User: The target is a YbjN domain-containing protein from Mycobacterium.

Target sequence: MIQSFERQLIENWLRASELRFLMDRDGDFVLGFYSDHGPDYRVQLSAEGPEADVLCIRIHPDVVYPEASRERIDAFVAGWNRKTRWPKAFVVNDSRGRGIRVVGENSFPLGPGIHQALLDTFIITTIDSGQQMVAELDATANAVVSAHLETWLHSTE

Starting binder: MRISVKAMLSHVKEDDEDWEEFLELLALVGIEAKNEKELIEKFAKYYEKYGSFSWQDVKKKKEEQ

Computed backbone of the complex, before any changes:
């Protein structure tokens, strides 16, 4: 059965899935997840567009990288986007000016409506692939950060 | 998947005015904490009981008082 997409459909999905969430000031849905192989991350779900009919799902690793890491992080993002189908990865500035962050995003234009099974697939696929993005980003960043910190410690003698 | 209250709260911490209002709304639902560890623990209990926290619903109740 095809349903009209609206923000309530996101909330219904979250509750049916027994997921814990925060509905924020703007009415967007935010979940936080622990990661076994990387930083914790947030999943943000919203209904975007002038008609609030675009399902937008954003994956936010809970880590800020120093500006000095920008070239390396840009390279990760480019490689990720080349080799994977989703989510789209991009670099943003940290809102408090502490450096840069990576965001993964899928957006689905659902003006015609959506079948429940397809909604399940869109959300689950995005979260699963976003988790993989978080893990691969962390593996790349930790190797470089660790080497940089070790060099710094030895050089201060 | 394991729930990270800390990661979710970092969303609100990105803006000082949002964080201050959020703490006021938490007090309305009985969540007051002296530090972040206590806040996370109490928020996790809230989730076990209610499943979600709705900024707009709690704010609406505040404004009706």
């Amino acid at each position: 059965m095809i349903q009209s997409f609206e923000r309530q459909l996101i909330e219904n999905w979250l509750r049916a899935s027994e997921l814990r969430f925060l509905m924020d000031r703007d009415g967007d849905f935010v979940l936080g997840f622990y990661s076994d192989h990387g930083p914790d991350y947030r999943v943000q779900l919203s209904a975007e567009g002038p008609e609030a009919d675009v399902l937008c799902i954003r994956i936010h690793p809970d880590v800020v990288y120093p500006e000095a890491s920008r070239e390396r992080i840009d390279a990760f993002v480019a490689g990720w986007n080349r080799k994977t189908r989703w989510p789209k990865a991009f670099v943003v500035n940290d809102s408090r000016g502490r450096g840069i962050r990576v965001v993964g995003e899928n957006s689905f234009p659902l003006g015609p409506g959506i079948h429940q099974a397809l909604l399940d697939t869109f959300i689950i696929t995005t979260i699963d692939s976003g988790q993989q993005m978080v893990a691969e980003l962390d593996a790349t960043a930790n190797a470089v950060v660790s080497a940089h910190l070790e060099t710094w410690l030895h050089s201060t003698e | 998947m394991r729930i990270s209250v800390k990661a979710m709260l970092s969303h609100v911490k990105e803006d000082d005015e949002d964080w201050e209002e959020f703490l006021e709304l938490l007090a309305l639902v009985g969540i007051e904490a002296k530090n972040e560890k206590e806040l996370i623990e109490k928020f996790a209990k809230y989730y076990e009981k209610y499943g979600s926290f709705s900024w707009q619903d709690v704010k609406k109740k505040k404004e009706e008082q």

All structures and outcomes here are computed predictions, untested by experiment.

The first step changes binder Leu28, which has no stable target contact, to Val. Is predicted binding enhanced?

Advisor: Yes, enhanced, and this becomes the template, the design that further substitutions build on. Val28, in helix 2, also lacks a stable target contact, so the contacts don't explain the gain.

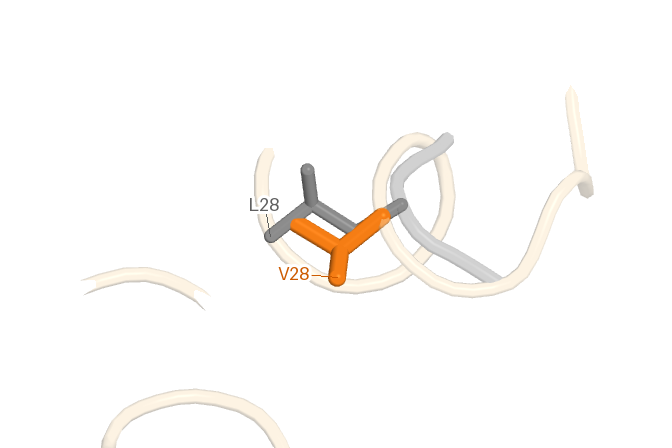
Leu28 to Val, with the old side chain gray and the new orange; target residues, blue in close-ups, are too distant to appear. Only one of the repeated predictions is pictured each time, with dashes for its possible hydrogen bonds; the text follows the consensus of the predictions, so the two can differ.

User: Ala7 in helix 1 grazes target residues including Gly32, Asp40 and Arg42. Would Ala7 to Gly mature affinity?

Advisor: No, it sharply erodes predicted affinity. Gly7 grazes only target Gly32 and Arg42, and binder Ser4 loses its hydrogen bond to target Asp40. The methyl group probably helps seat the helix, which flexible glycine may also destabilize.

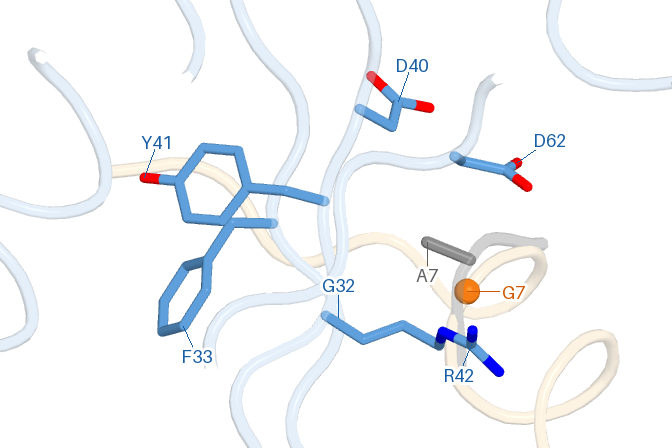
Ala7 to Gly, near target Gly32, Asp40 and Arg42.

User: Ile3 rests on target Arg20, Glu17 brushes target Arg25, and Ser52 hydrogen-bonds to target Arg15. Tighter or looser after Ile3 to Trp, Glu17 to Leu and Ser52 to Arg?

Advisor: Much looser, as modelled. Trp3 and Leu17 lie against target Arg20 and Arg25, respectively. Arg52 forms a salt bridge with target Glu11 but sits near target Arg15. That repulsion may hurt, though no substitution is isolated.

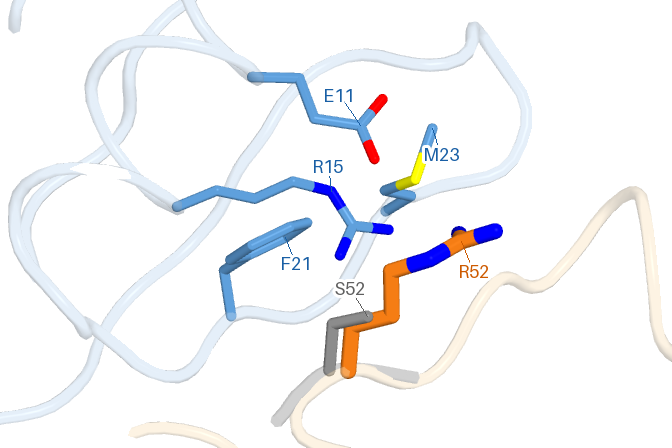
Ser52 to Arg, with target Glu11, Arg15, Phe21 and Met23.

User: Ser10 hydrogen-bonds to target Arg42 and Asp62, while binder Glu21 and Gln56 engage target Arg25. Does combining Ser10 to Tyr, Glu21 to Asp and Gln56 to Met strengthen binding?

Advisor: No, predicted binding weakens. Asp21 keeps the salt bridge, but Met56 loses a hydrogen bond to the target backbone, and Tyr10 trades its bonds for contact with target Leu149, Glu150 and Leu153. The lost polar bonds may be responsible.

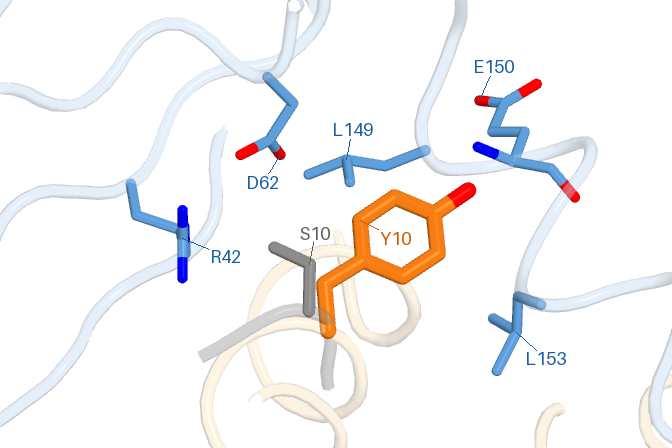
Ser10 to Tyr, with target Arg42, Asp62, Leu149 and Leu153.

User: Ile3 touches target Arg20, Met8 target Leu22 and Val30, and Ser54 target Met23. What happens with Ile3 to Leu, Met8 to Ile and Ser54 to Asn?

Advisor: Predicted binding goes up, and all three enter the template. Leu3 and Asn54 keep the same partners. Ile8 meets target Leu22, Leu31 and Gly32, and binder Ala7 settles onto that glycine. Helix 1 may fit better, but the credit cannot be divided.

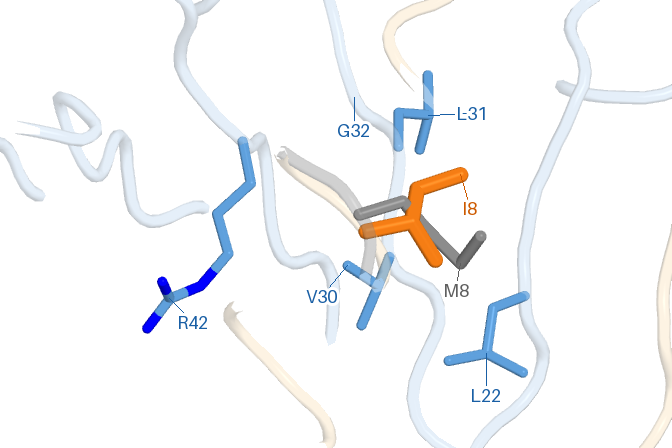
Met8 to Ile, with target Leu22, Val30, Leu31 and Gly32.

User: Glu21 now skims target Arg25, Tyr47 contacts target Arg20 and Phe21, and Trp55 lies along target Met23 through Arg25. Do Glu21 to Asp, Tyr47 to Arg and Trp55 to Ile sacrifice strength?

Advisor: Yes, predicted strength falls greatly. The binder cannot be placed reliably, so its contacts are unknown. Losing tryptophan's broad surface or adding positive charge near target Arg20 might contribute.

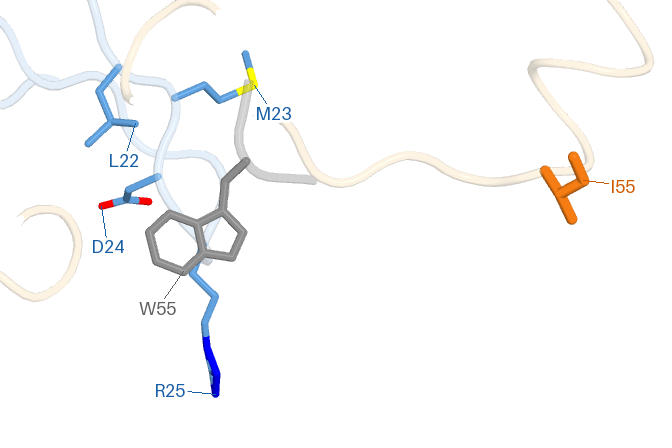
Trp55 to Ile, overlaid on the template's pose, with target Leu22 through Arg25.

User: Val12 lightly touches target Leu22. Does Val12 to Met enhance binding?

Advisor: No, modelled binding is greatly diminished. Met12 presses against target Leu22, but binder His11 loses its hydrogen bond to target Asp24, and binder Ala7 its packing against target Gly32. The longer side chain may displace helix 1.

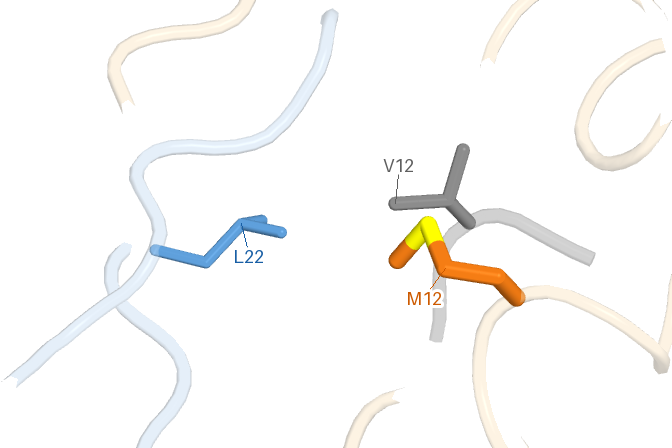
Val12 to Met, beside target Leu22.

User: Ile8 contacts target Leu22, Leu31 and Gly32, Asp15 brushes target Arg96, and Ser52 bonds to target Arg15. Would Ile8 to Met, Asp15 to Asn and Ser52 to Thr mature affinity?

Advisor: No, they erode predicted affinity. Met8 gains target Phe21 and Val30 but leaves Gly32. Asn15 changes little, and Thr52 bonds to the target's Phe21 backbone instead of Arg15. Either lost contact could matter.

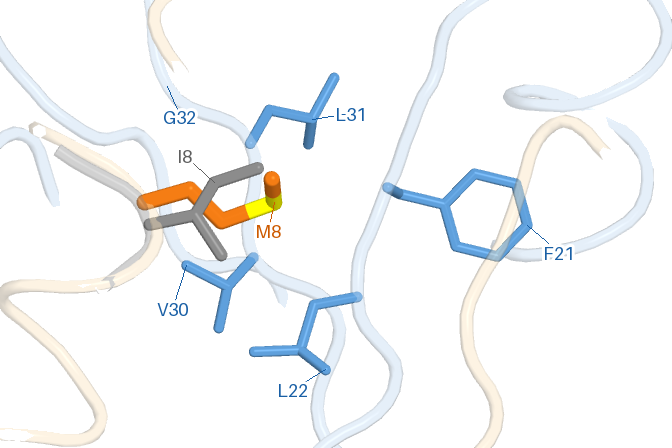
Ile8 to Met, with target Phe21, Leu22, Val30 and Gly32.

User: Besides bonding to target Arg15, binder Ser52 rests on target Phe21. Tighter or looser after Ser52 to Tyr?

Advisor: Neither, really, in the prediction, so serine stays. Tyr52 keeps both contacts and adds packing against target Arg15, perhaps offset by a lost backbone bond between binder Gly51 and target Phe21.

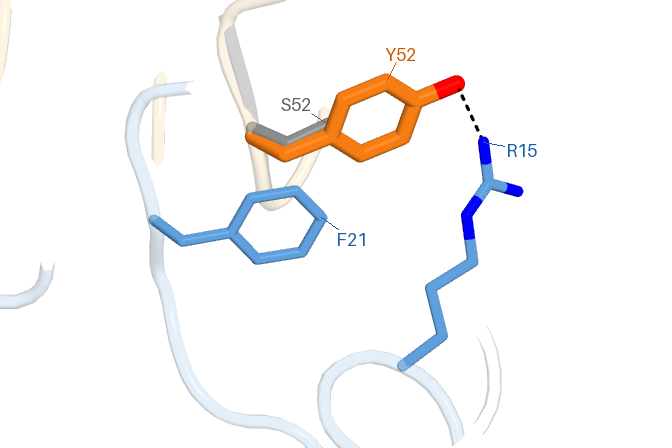
Ser52 to Tyr, with target Arg15 and Phe21.

User: Arg2 engages target Tyr34 and Asp36, Lys6 grazes target Asp40 and Asp62, and Ala7 sits on target Gly32. Is binding stronger with Arg2 to Asn, Lys6 to Glu and Ala7 to Gly?

Advisor: No, it is predicted to be far weaker. Asn2 loses the salt bridge to target Asp36, while Glu6 bonds to target Tyr34. Binder Ser4 again releases target Asp40, as with Gly7 alone, making glycine a likely contributor.

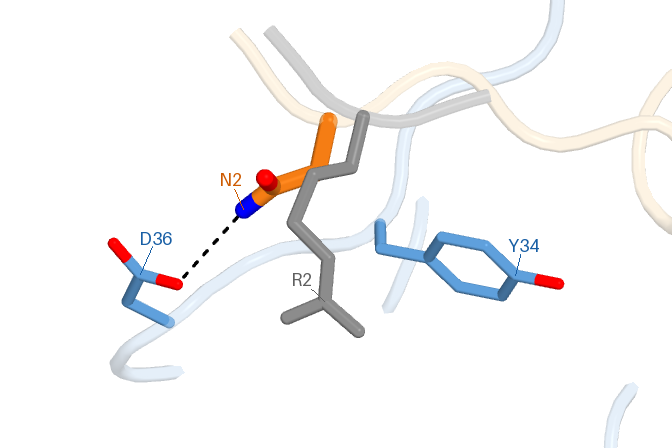
Arg2 to Asn, with target Tyr34 and Asp36.

User: Tyr47 in helix 3 packs against and hydrogen-bonds to target Arg20 and Phe21. What happens with Tyr47 to Leu?

Advisor: Computed binding goes up, and Leu47 joins the template. It keeps target Arg20 but gives up Phe21. Salt bridges appear from binder Glu48 to target Arg20 and from binder Lys6 to target Asp62, suggesting the smaller side chain lets the binder settle better.

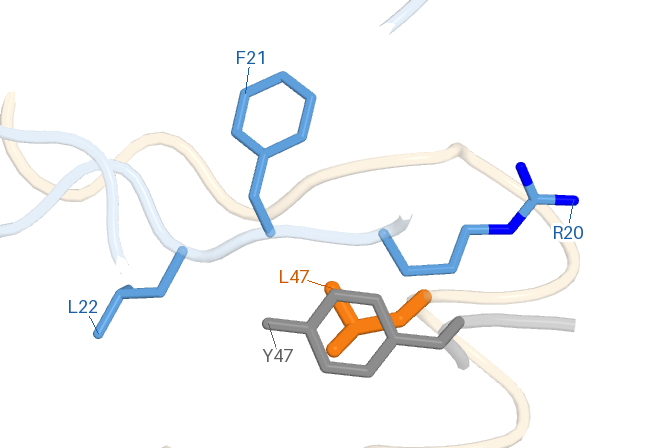
Tyr47 to Leu, with target Arg20, Phe21 and Leu22.

User: Val12 still just brushes target Leu22. Does Val12 to Arg sacrifice strength?

Advisor: Yes, predicted strength drops. Arg12 pairs with target Asp24, but binder His11 loses target Asp24 and Val30, and binder Glu14 its salt bridge to target Arg42. As with methionine, a longer side chain seems to disturb its neighbors.

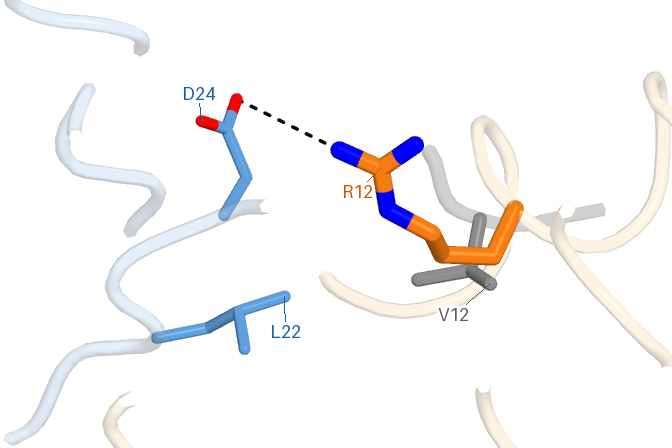
Val12 to Arg, with target Leu22 and Asp24.

User: Gln56 in helix 4 hydrogen-bonds to the backbone of target Arg25. Does Gln56 to Tyr enhance binding?

Advisor: No, predicted binding is essentially unaltered, and the template stands. Tyr56 makes no lasting target contact, so that bond appears dispensable.

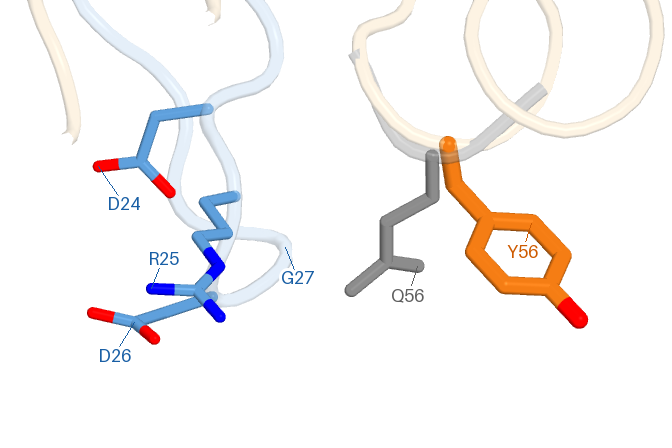
Gln56 to Tyr, near target Asp24 through Gly27.

User: Met1 lies against target Phe33 and Ile127. Would Met1 to Trp mature affinity?

Advisor: No, computed affinity stays flat, so methionine remains. Trp1 adds target Trp13, Leu19 and Ile124, plus a hydrogen bond to target Asp128. The contacts leave the lack of gain unexplained.

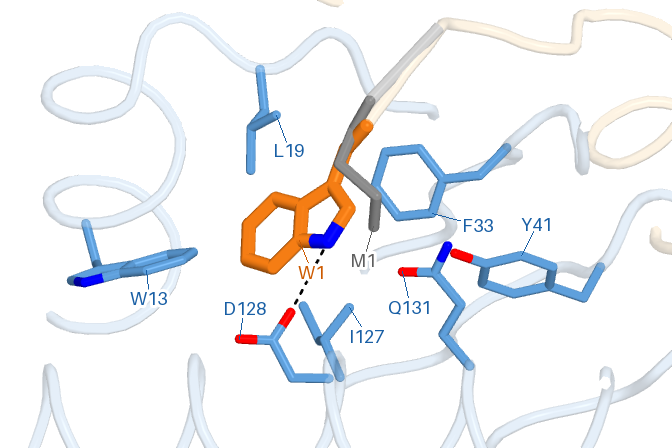
Met1 to Trp, with target Trp13, Phe33, Ile127 and Asp128.

User: Arg2 leans on target Tyr34, and their backbones hydrogen-bond. Tighter or looser after Arg2 to Ile?

Advisor: Neither, as modelled, and the template is unchanged. Ile2 preserves both contacts, probably because neither needs a charge.

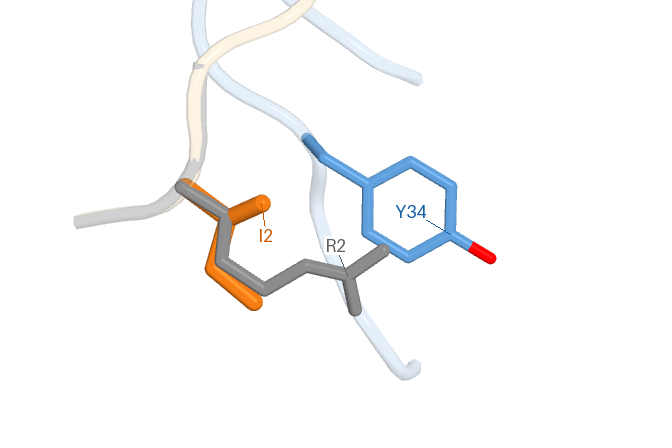
Arg2 to Ile, beside target Tyr34.

User: Lys6 forms a salt bridge with target Asp62. Does the Lys6 to Arg variant bind more strongly?

Advisor: No, predicted binding is comparable, so lysine stays. Arg6 pairs with target Asp40 instead, apparently an even trade.

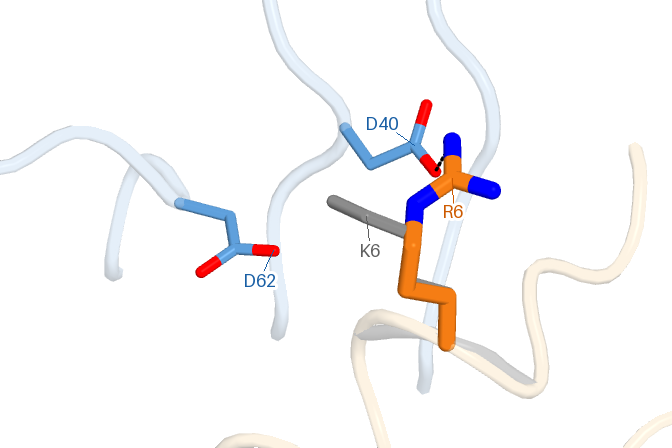
Lys6 to Arg, with target Asp40 and Asp62.

User: Which design is best overall?

Advisor: The template carrying Ile3 to Leu, Met8 to Ile, Leu28 to Val, Tyr47 to Leu and Ser54 to Asn. It has a confidently modelled interface and is predicted to bind far better than the start.

Its sequence: MRLSVKAILSHVKEDDEDWEEFLELLAVVGIEAKNEKELIEKFAKYLEKYGSFNWQDVKKKKEEQ

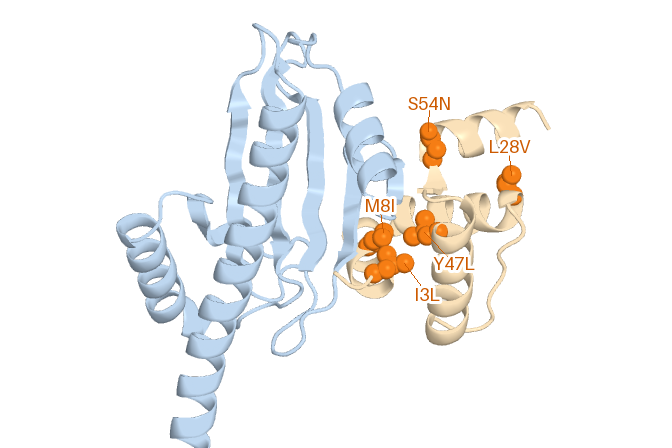
The final complex, target pale blue and binder pale orange, with substituted side chains as orange spheres.

User: What does this target want from a binder?

Advisor: The predictions favor backbone pairing in two places: binder Arg2 and Ser4 with target Tyr34 and Gly32, and binder Gly51, Phe53 and Trp55 with target Phe21 and Met23. Between them, helix 1 does best with alanine at 7 against target Gly32 and compact valine at 12. Isoleucine at 8 fits against target Leu22 and Leu31, though its benefit is never isolated. Leucine beats tyrosine at 47, and valine beats leucine at 28.

Polar side chains complete the modelled interface: binder Ser4 meets target Asp40, His11 target Asp24, and Lys6 target Asp62, while acidic binder residues pair with target Arg20, Arg25, Arg42 and Arg96.

The predictions disfavor glycine at binder position 7 and long side chains at 12. Arginine at 47 or 52 and replacing Ser10 or Trp55 are suspect, but only from combined substitutions. Binder positions 1, 2 and 56 tolerate the single changes tried, and extra contacts alone do not ensure better predicted binding.